# Design review: a minibinder for a Streptomyces SPDY domain protein

The target was an SPDY domain containing protein from Streptomyces.

Target sequence: MAGDDGVLAQQASATLTAAGWSCWTTARRTLVYVSPDALRGAEWVLPDVPLLLGGLPVAWEISARAEPDQALVAWTAYFTTGTPPEALSAFALALDARPDPAQGLDGPDSVVAALTAQGWQPDVDHPETTAWDTGLTSCFTLCALPELIEDQDPREGLAGWQAWAEPIAGQQHLWCATFSHSTPHDLVGAFAAALASPAPVKRRVLPEAAADQLTLVLPD

Starting binder: MPSAMLFLRIYIDPENGGGNSEDFFREFAFINILELFLRQHEDFLQSFLRKGGLDDDEIEEFEEELEEILEEKLGDDDYDIRIFIEIIKFPRN

Predicted complex (target, then binder):
Amino acid sequence: MAGDDGVLAQQASATLTAAGWSCWTTARRTLVYVSPDALRGAEWVLPDVPLLLGGLPVAWEISARAEPDQALVAWTAYFTTGTPPEALSAFALALDARPDPAQGLDGPDSVVAALTAQGWQPDVDHPETTAWDTGLTSCFTLCALPELIEDQDPREGLAGWQAWAEPIAGQQHLWCATFSHSTPHDLVGAFAAALASPAPVKRRVLPEAAADQLTLVLPD
Amino acid sequence: MPSAMLFLRIYIDPENGGGNSEDFFREFAFINILELFLRQHEDFLQSFLRKGGLDDDEIEEFEEELEEILEEKLGDDDYDIRIFIEIIKFPRN
Repeated sequence: MAGDDGVLAQQASATLTAAGWSCWTTARRTLVYVSPDALRGAEWVLPDVPLLLGGLPVAWEISARAEPDQALVAWTAYFTTGTPPEALSAFALALDARPDPAQGLDGPDSVVAALTAQGWQPDVDHPETTAWDTGLTSCFTLCALPELIEDQDPREGLAGWQAWAEPIAGQQHLWCATFSHSTPHDLVGAFAAALASPAPVKRRVLPEAAADQLTLVLPD
Repeated sequence: MPSAMLFLRIYIDPENGGGNSEDFFREFAFINILELFLRQHEDFLQSFLRKGGLDDDEIEEFEEELEEILEEKLGDDDYDIRIFIEIIKFPRN
């Protein structure tokens, strides 16, 4: 039974359905959503997909194609269980609204700027690509691909975003998100902005793993 | 709406666990190397989609080759990687 996962599935599903995306159940009992122009796709994969990121099951895969009948997507984003539903919905809404969902036009600076505008701290060693929340438990970073890393600035080479929450260093992540290197930075920025918002997000239960390290912003 | 779309399914089963930042970075590298390799074979995948998935032997051989390349790129015996390429057919309107 997927209690908190049920909220993640329900909120993203409602967002996509309201935007006019069609939904089908696959033979594997996953749910596939496709935008009216067939350029954007999302799949709720949790029932039958054991892909793990950071030790957590992927729950949503979201992607885009350059052409409706193209076999290969241009990029894919992966979101594990535990991903904040409001951040995922912001990503999905930005994707739906984007005229060309497959092609990135902006540089990576928009992601770090969105986070720092909300009080996240740039990393001491890599301030242009990496930001941490004030509790140092959550991070966004632009990661270089291994075969290119020794001589390349990640912003100049093949690199993609990762985000996670790790409330105690070295312990289990609360959630992870991975964006392939071709994912448009403005879409990652929409996820980051929703995650970094100073407005408190009401939750039923404070995560116990994070309780000692969270600074909560309580509703007025 | 096309009548079918191709989907790729990835399983990564780290033998000694995961869940720390270092393992997550390796999983990220795997996903992105996979995307780069798949782009080099887009014509093959496009043909497979047009045929509606009828050439099972060819796709199975491709999946096995892909798994071998990716395990080599990870440089680590700790992962069991399985890749399935699947065509999902949509109901007619």

All structures and binding outcomes described here are computational predictions, not measurements.

1. The first variant combined L6M, in the binder's first strand, with L45F, in its first helix. L6 had touched target A71 and made a backbone hydrogen bond to target R65, while L45 lay against target L72. The variant was superior by the score and became the parent. M6 and F45 kept the same nonpolar partners, and binder F7 gained target V34 and G41. Better hydrophobic packing may explain the gain, though neither mutation was tested alone.

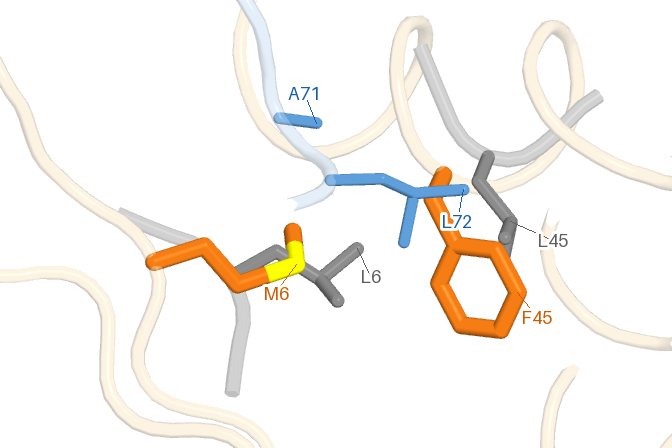
L6M and L45F beside target A71 and L72, with old side chains gray, new ones orange and target residues blue. These views use one predicted model apiece and draw its polar contacts as dashes; the text counts only contacts that most of the models share.

2. R9Y and E86H changed both binder strands. R9 had formed salt bridges with target E43 and D48, and E86 had touched target T26. By the score, the result was far inferior to the parent. Y9 hydrogen-bonded to target E43 and H86 to target R28, but a neutral tyrosine probably could not replace arginine's charge pairing.

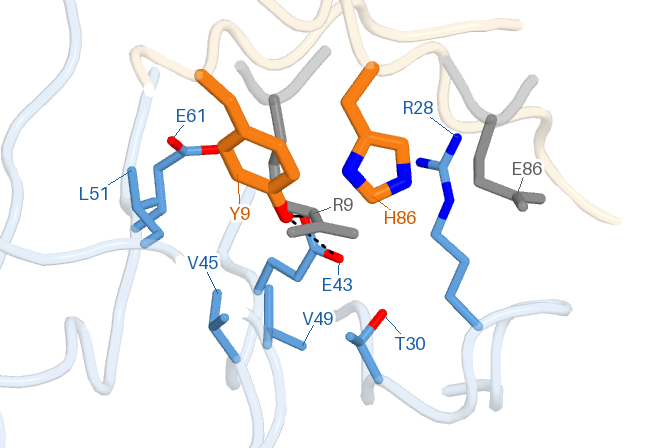
R9Y and E86H near target R28, E43, L51 and E61.

3. F30K replaced a first-helix residue that grazed target L51, and E86P replaced the second-strand glutamate beside target T26. This pair scored as far inferior. Neither new residue held a steady contact, and binder F7 lost target V32 and V34. Proline lacks a backbone NH and may have distorted the strand.

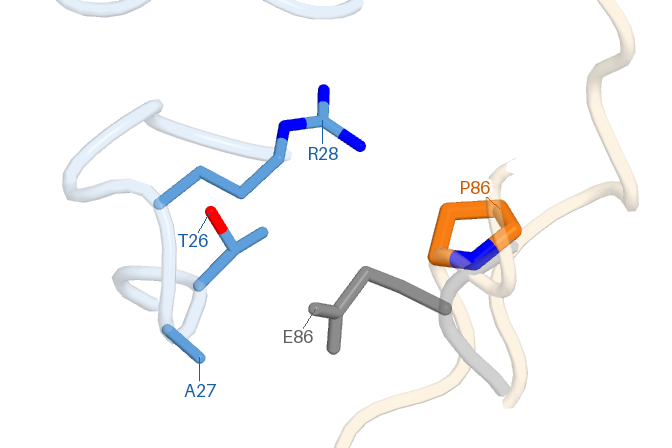
E86P beside target T26, A27 and R28.

4. F7H and F45V altered two binder aromatics: F7 had covered target V32, V34, G41 and A42, and F45 had rested on target L72. The score placed the variant far below the parent. V45 still reached L72, whereas H7 left its patch to hydrogen-bond with target E61. Histidine was probably too polar for that surface.

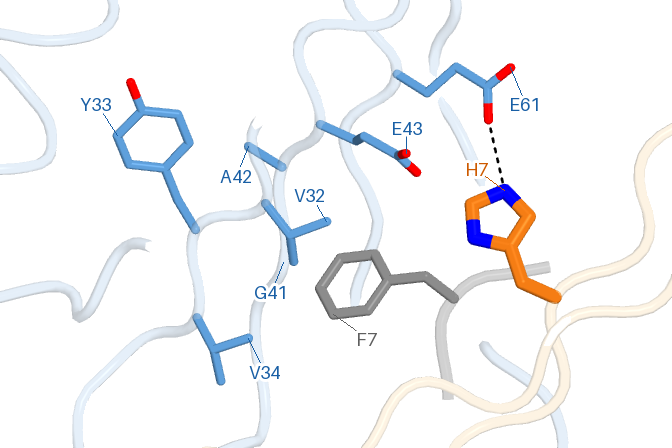
F7H near target V32, V34, G41 and E61.

5. R9Y was next paired with E86Q, changing the arginine that bridged to target E43 and D48 and the glutamate on target T26. The outcome was far inferior by the score. Y9 rested against target R28, and Q86 hydrogen-bonded to the same residue. Both R9Y variants lost the salt bridges, a plausible shared cause, although both also removed E86.

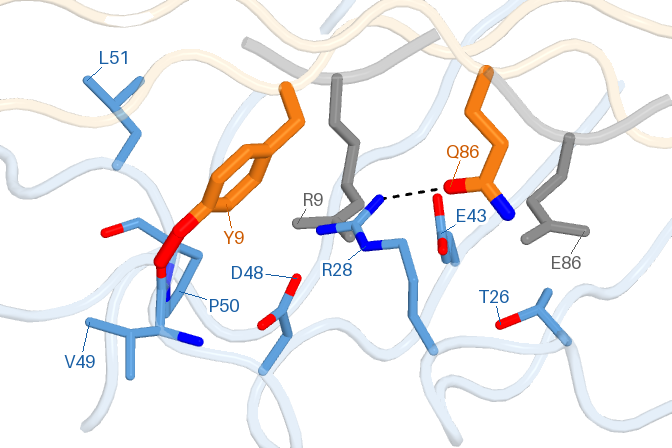
R9Y and E86Q near target T26, R28, E43 and D48.

6. M5G and M6K changed adjacent first-strand residues. M5 had lain across target V34, R40, G41 and R65, and M6 against target A71. The variant was inferior by the score. G5 made no lasting contact, and K6 had only a backbone hydrogen bond to target R65. Lost nonpolar packing and glycine's flexibility may both have contributed.

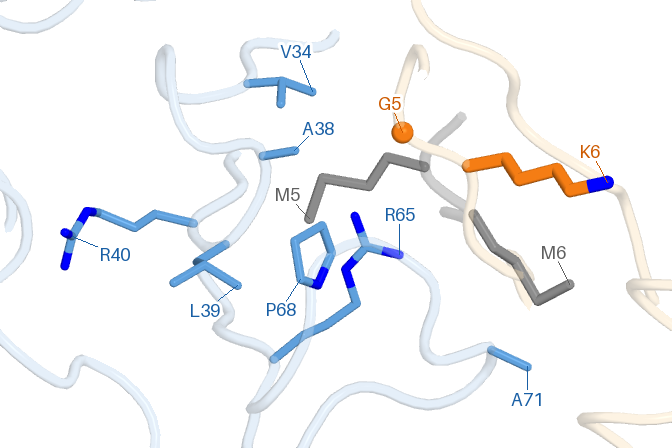
M5G and M6K near target V34, R40, R65 and A71.

7. M6I replaced the methionine on target A71, and R92H a tail residue that only brushed target P68. On the score, this combination proved far inferior. I6 touched target A71 and L72 and formed a backbone hydrogen bond with A71, while H92 had no stable partner. These contacts did not explain the drop, though binder M5 and F7 both lost target V34.

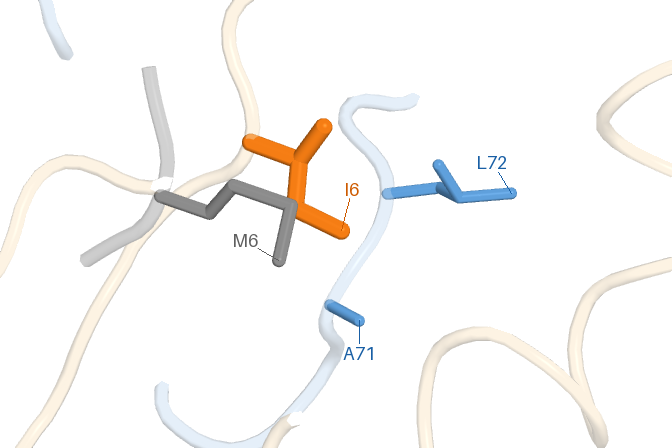
M6I beside target A71 and L72.

8. I31N and F90Q put amides at two hydrophobic positions. Helix residue I31 had met target L53, Y78 and T178, and F90, in the binder's tail, had met target W24, V34 and A38. The variant was far inferior by the score, and the binder shifted on the target. N31 hydrogen-bonded to the backbone of target T76, and Q90 to target S22. These bonds apparently did not make up for the lost hydrophobic contact.

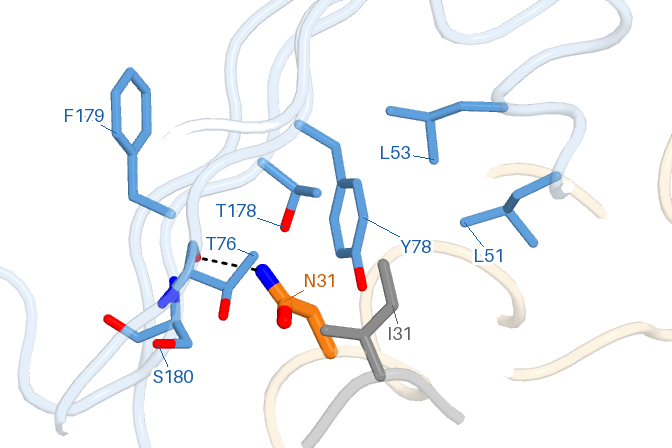
I31N near target L53, T76, Y78 and T178.

9. E27R reversed the charge of a helix residue that touched target L53 and hydrogen-bonded to the backbone of target G54. It came with E86M, at the strand position beside target T26. The score judged the pair inferior. R27 kept L53 but bonded to the backbone of target L52, and M86 stayed on T26. Such similar contacts left the cause unclear.

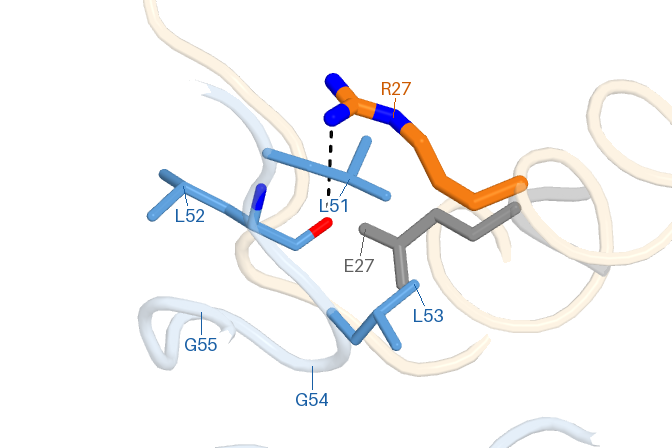
E27R beside target L52, L53 and G54.

10. D13T changed a first-strand residue with no steady target contact, and E35R a helix residue that hydrogen-bonded to target S180 and H181. Superior by the score, this variant became the new parent. T13 likewise had no steady contact, but R35 formed a salt bridge with target E61, lay against T76 and hydrogen-bonded to Y78. Binder Y11 also gained target L51 and a hydrogen bond to the backbone of target V49. A long cation reaching E61 was a plausible reason, although an indirect effect of D13T could not be excluded.

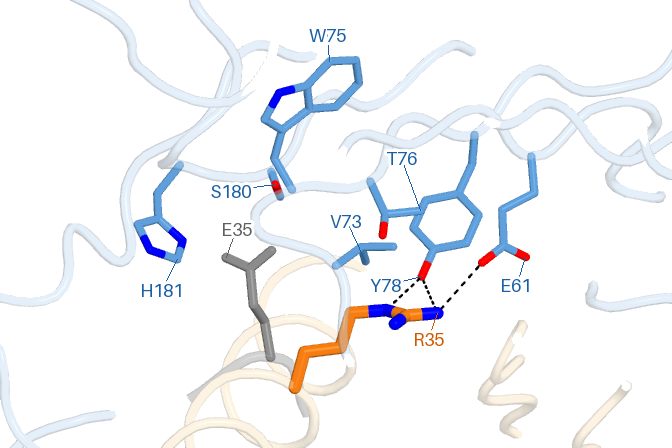
E35R near target E61, T76, Y78, S180 and H181.

11. F7W and I12L both fell in the first strand, where F7 had covered target V32, V34 and G41, and I12 had skimmed target L51. The variant scored as inferior to the new parent. W7 traded target V34 for A42 and E43, and L12 made a backbone hydrogen bond with target P50. Binder Y11 lost target V49 and L51, suggesting that the strand sat less well.

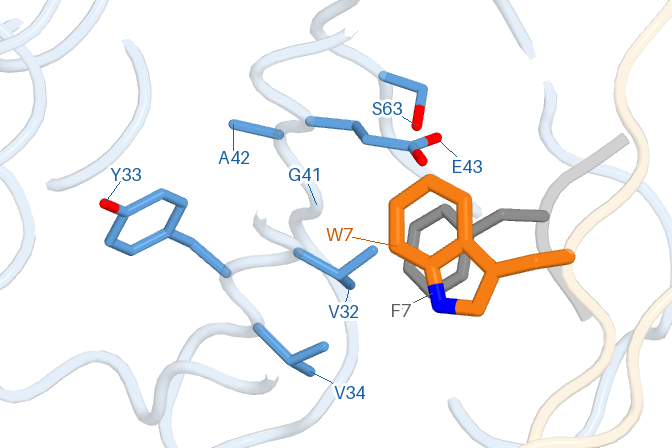
F7W near target V32, V34, G41 and E43.

12. A29E replaced a helix alanine in light contact with target L145, and I88L a second-strand residue on target W24. By the score, the result was inferior. L88 kept W24 and added target V32, while E29 met target L148. A carboxylate beside leucine may have been unfavorable, and binder Y11 again lost its bond to target V49.

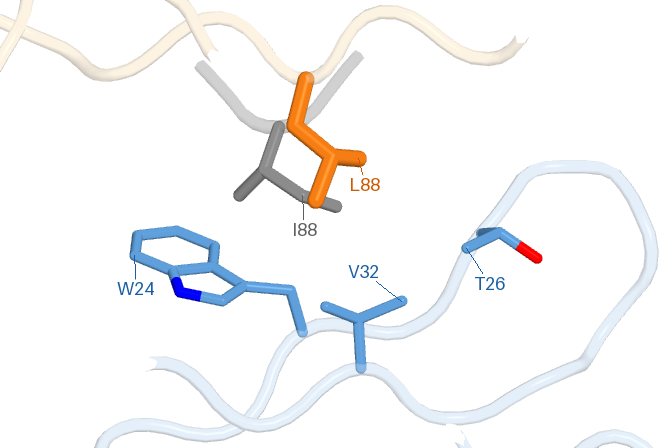
I88L near target W24, T26 and V32.

13. F24R and N32V changed the first helix. F24 had nestled among target L53, G54, Q162, W164, H173 and C176, and N32 had touched target S180. The pair was inferior on the score. R24 hydrogen-bonded to Q162 and H173 but lost L53, G54 and C176, while V32 reached target L145 and L158. Arginine probably filled the largely nonpolar site less well than phenylalanine.

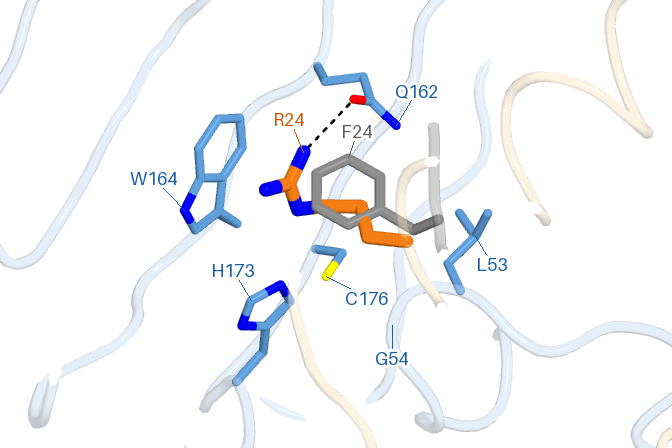
F24R among target L53, Q162, W164, H173 and C176.

14. F7W, at the position covering target V32, V34 and G41, was combined with D23R, at a helix position with no steady target contact. This variant was far inferior by the score. W7 hydrogen-bonded to target E43 and again lost V34, while R23 found no partner. Binder Y11 lost target L51 in both F7W variants, so the larger ring may have displaced the strand. The contacts did not explain the steeper drop here.

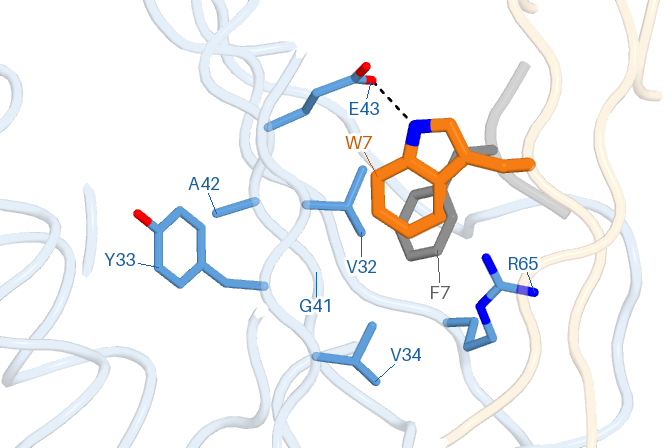
F7W near target V32, V34, G41 and E43.

15. F24R, at the site beside target W164, was joined by R39Q, replacing a helix arginine that hydrogen-bonded to the backbone of target A74. The score rated the variant inferior. R24 again gave up target L53, G54 and C176 while bonding to Q162 and H173. The shorter Q39 only grazed target L72, A74 and H181. Either loss could have been responsible.

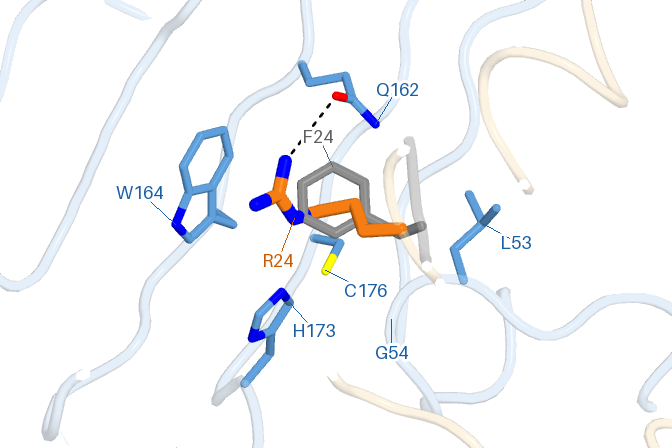
F24R among target L53, Q162, W164, H173 and C176.

16. F7V and F25I replaced aromatics with smaller branched side chains. Strand residue F7 had covered target V32, V34 and G41, and helix residue F25 had lain on target T141, C143, Q162 and W164. The variant came out inferior by the score. V7 scarcely reached target E43, and I25 only brushed Q162. Both were probably too short to cover their patches.

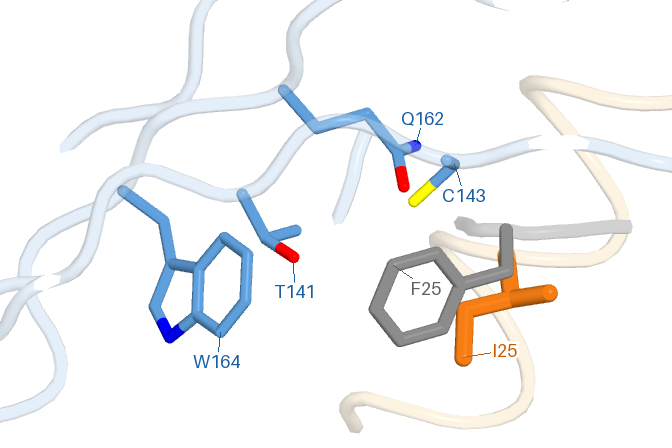
F25I near target T141, C143, Q162 and W164.

The best design was variant 10, carrying L6M, L45F, D13T and E35R. It was far superior to the starting binder by the score, and its interface was predicted with confidence.

Final binder: MPSAMMFLRIYITPENGGGNSEDFFREFAFINILRLFLRQHEDFFQSFLRKGGLDDDEIEEFEEELEEILEEKLGDDDYDIRIFIEIIKFPRN

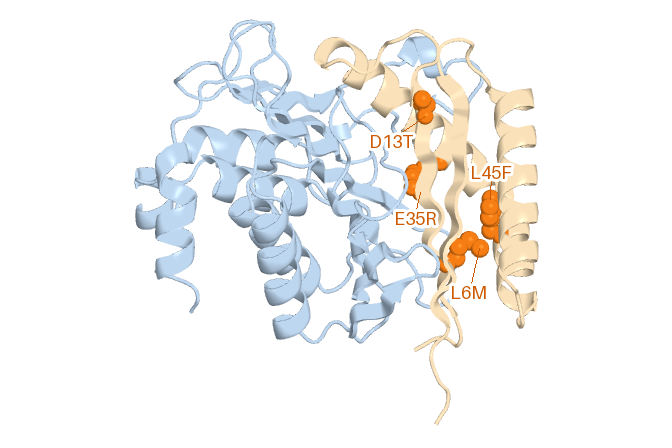
The final complex, with the target pale blue, the binder pale orange and side chains that differ from the start as orange spheres.

The predictions favored a binder that laid nonpolar side chains on several target patches. Along the first strand, M5 and F7 covered target V34 and its neighbors, M6 met target A71, and Y11 lay on target V49 to L51. In the first helix, F24 and F25 flanked target Q162 and W164, I31 met target L51 and Y78, and F45 rested on target L72. Binder I88 and F90 covered target W24.

Charged residues were favored where they had specific partners: binder R9 with target E43 and D48, binder R35 with target E61, and binder R39 with the backbone of target A74. Binder E86 paired with target R28 in the final model, and every variant replacing it was inferior.

Because mutations came in pairs, these single-position preferences remain inferences. The predictions argued against smaller, larger or more polar replacements for F7, against polar residues at binder positions 24, 31 and 90, and against removing the charge at position 9. New hydrogen bonds generally did not compensate for lost hydrophobic packing or salt bridges.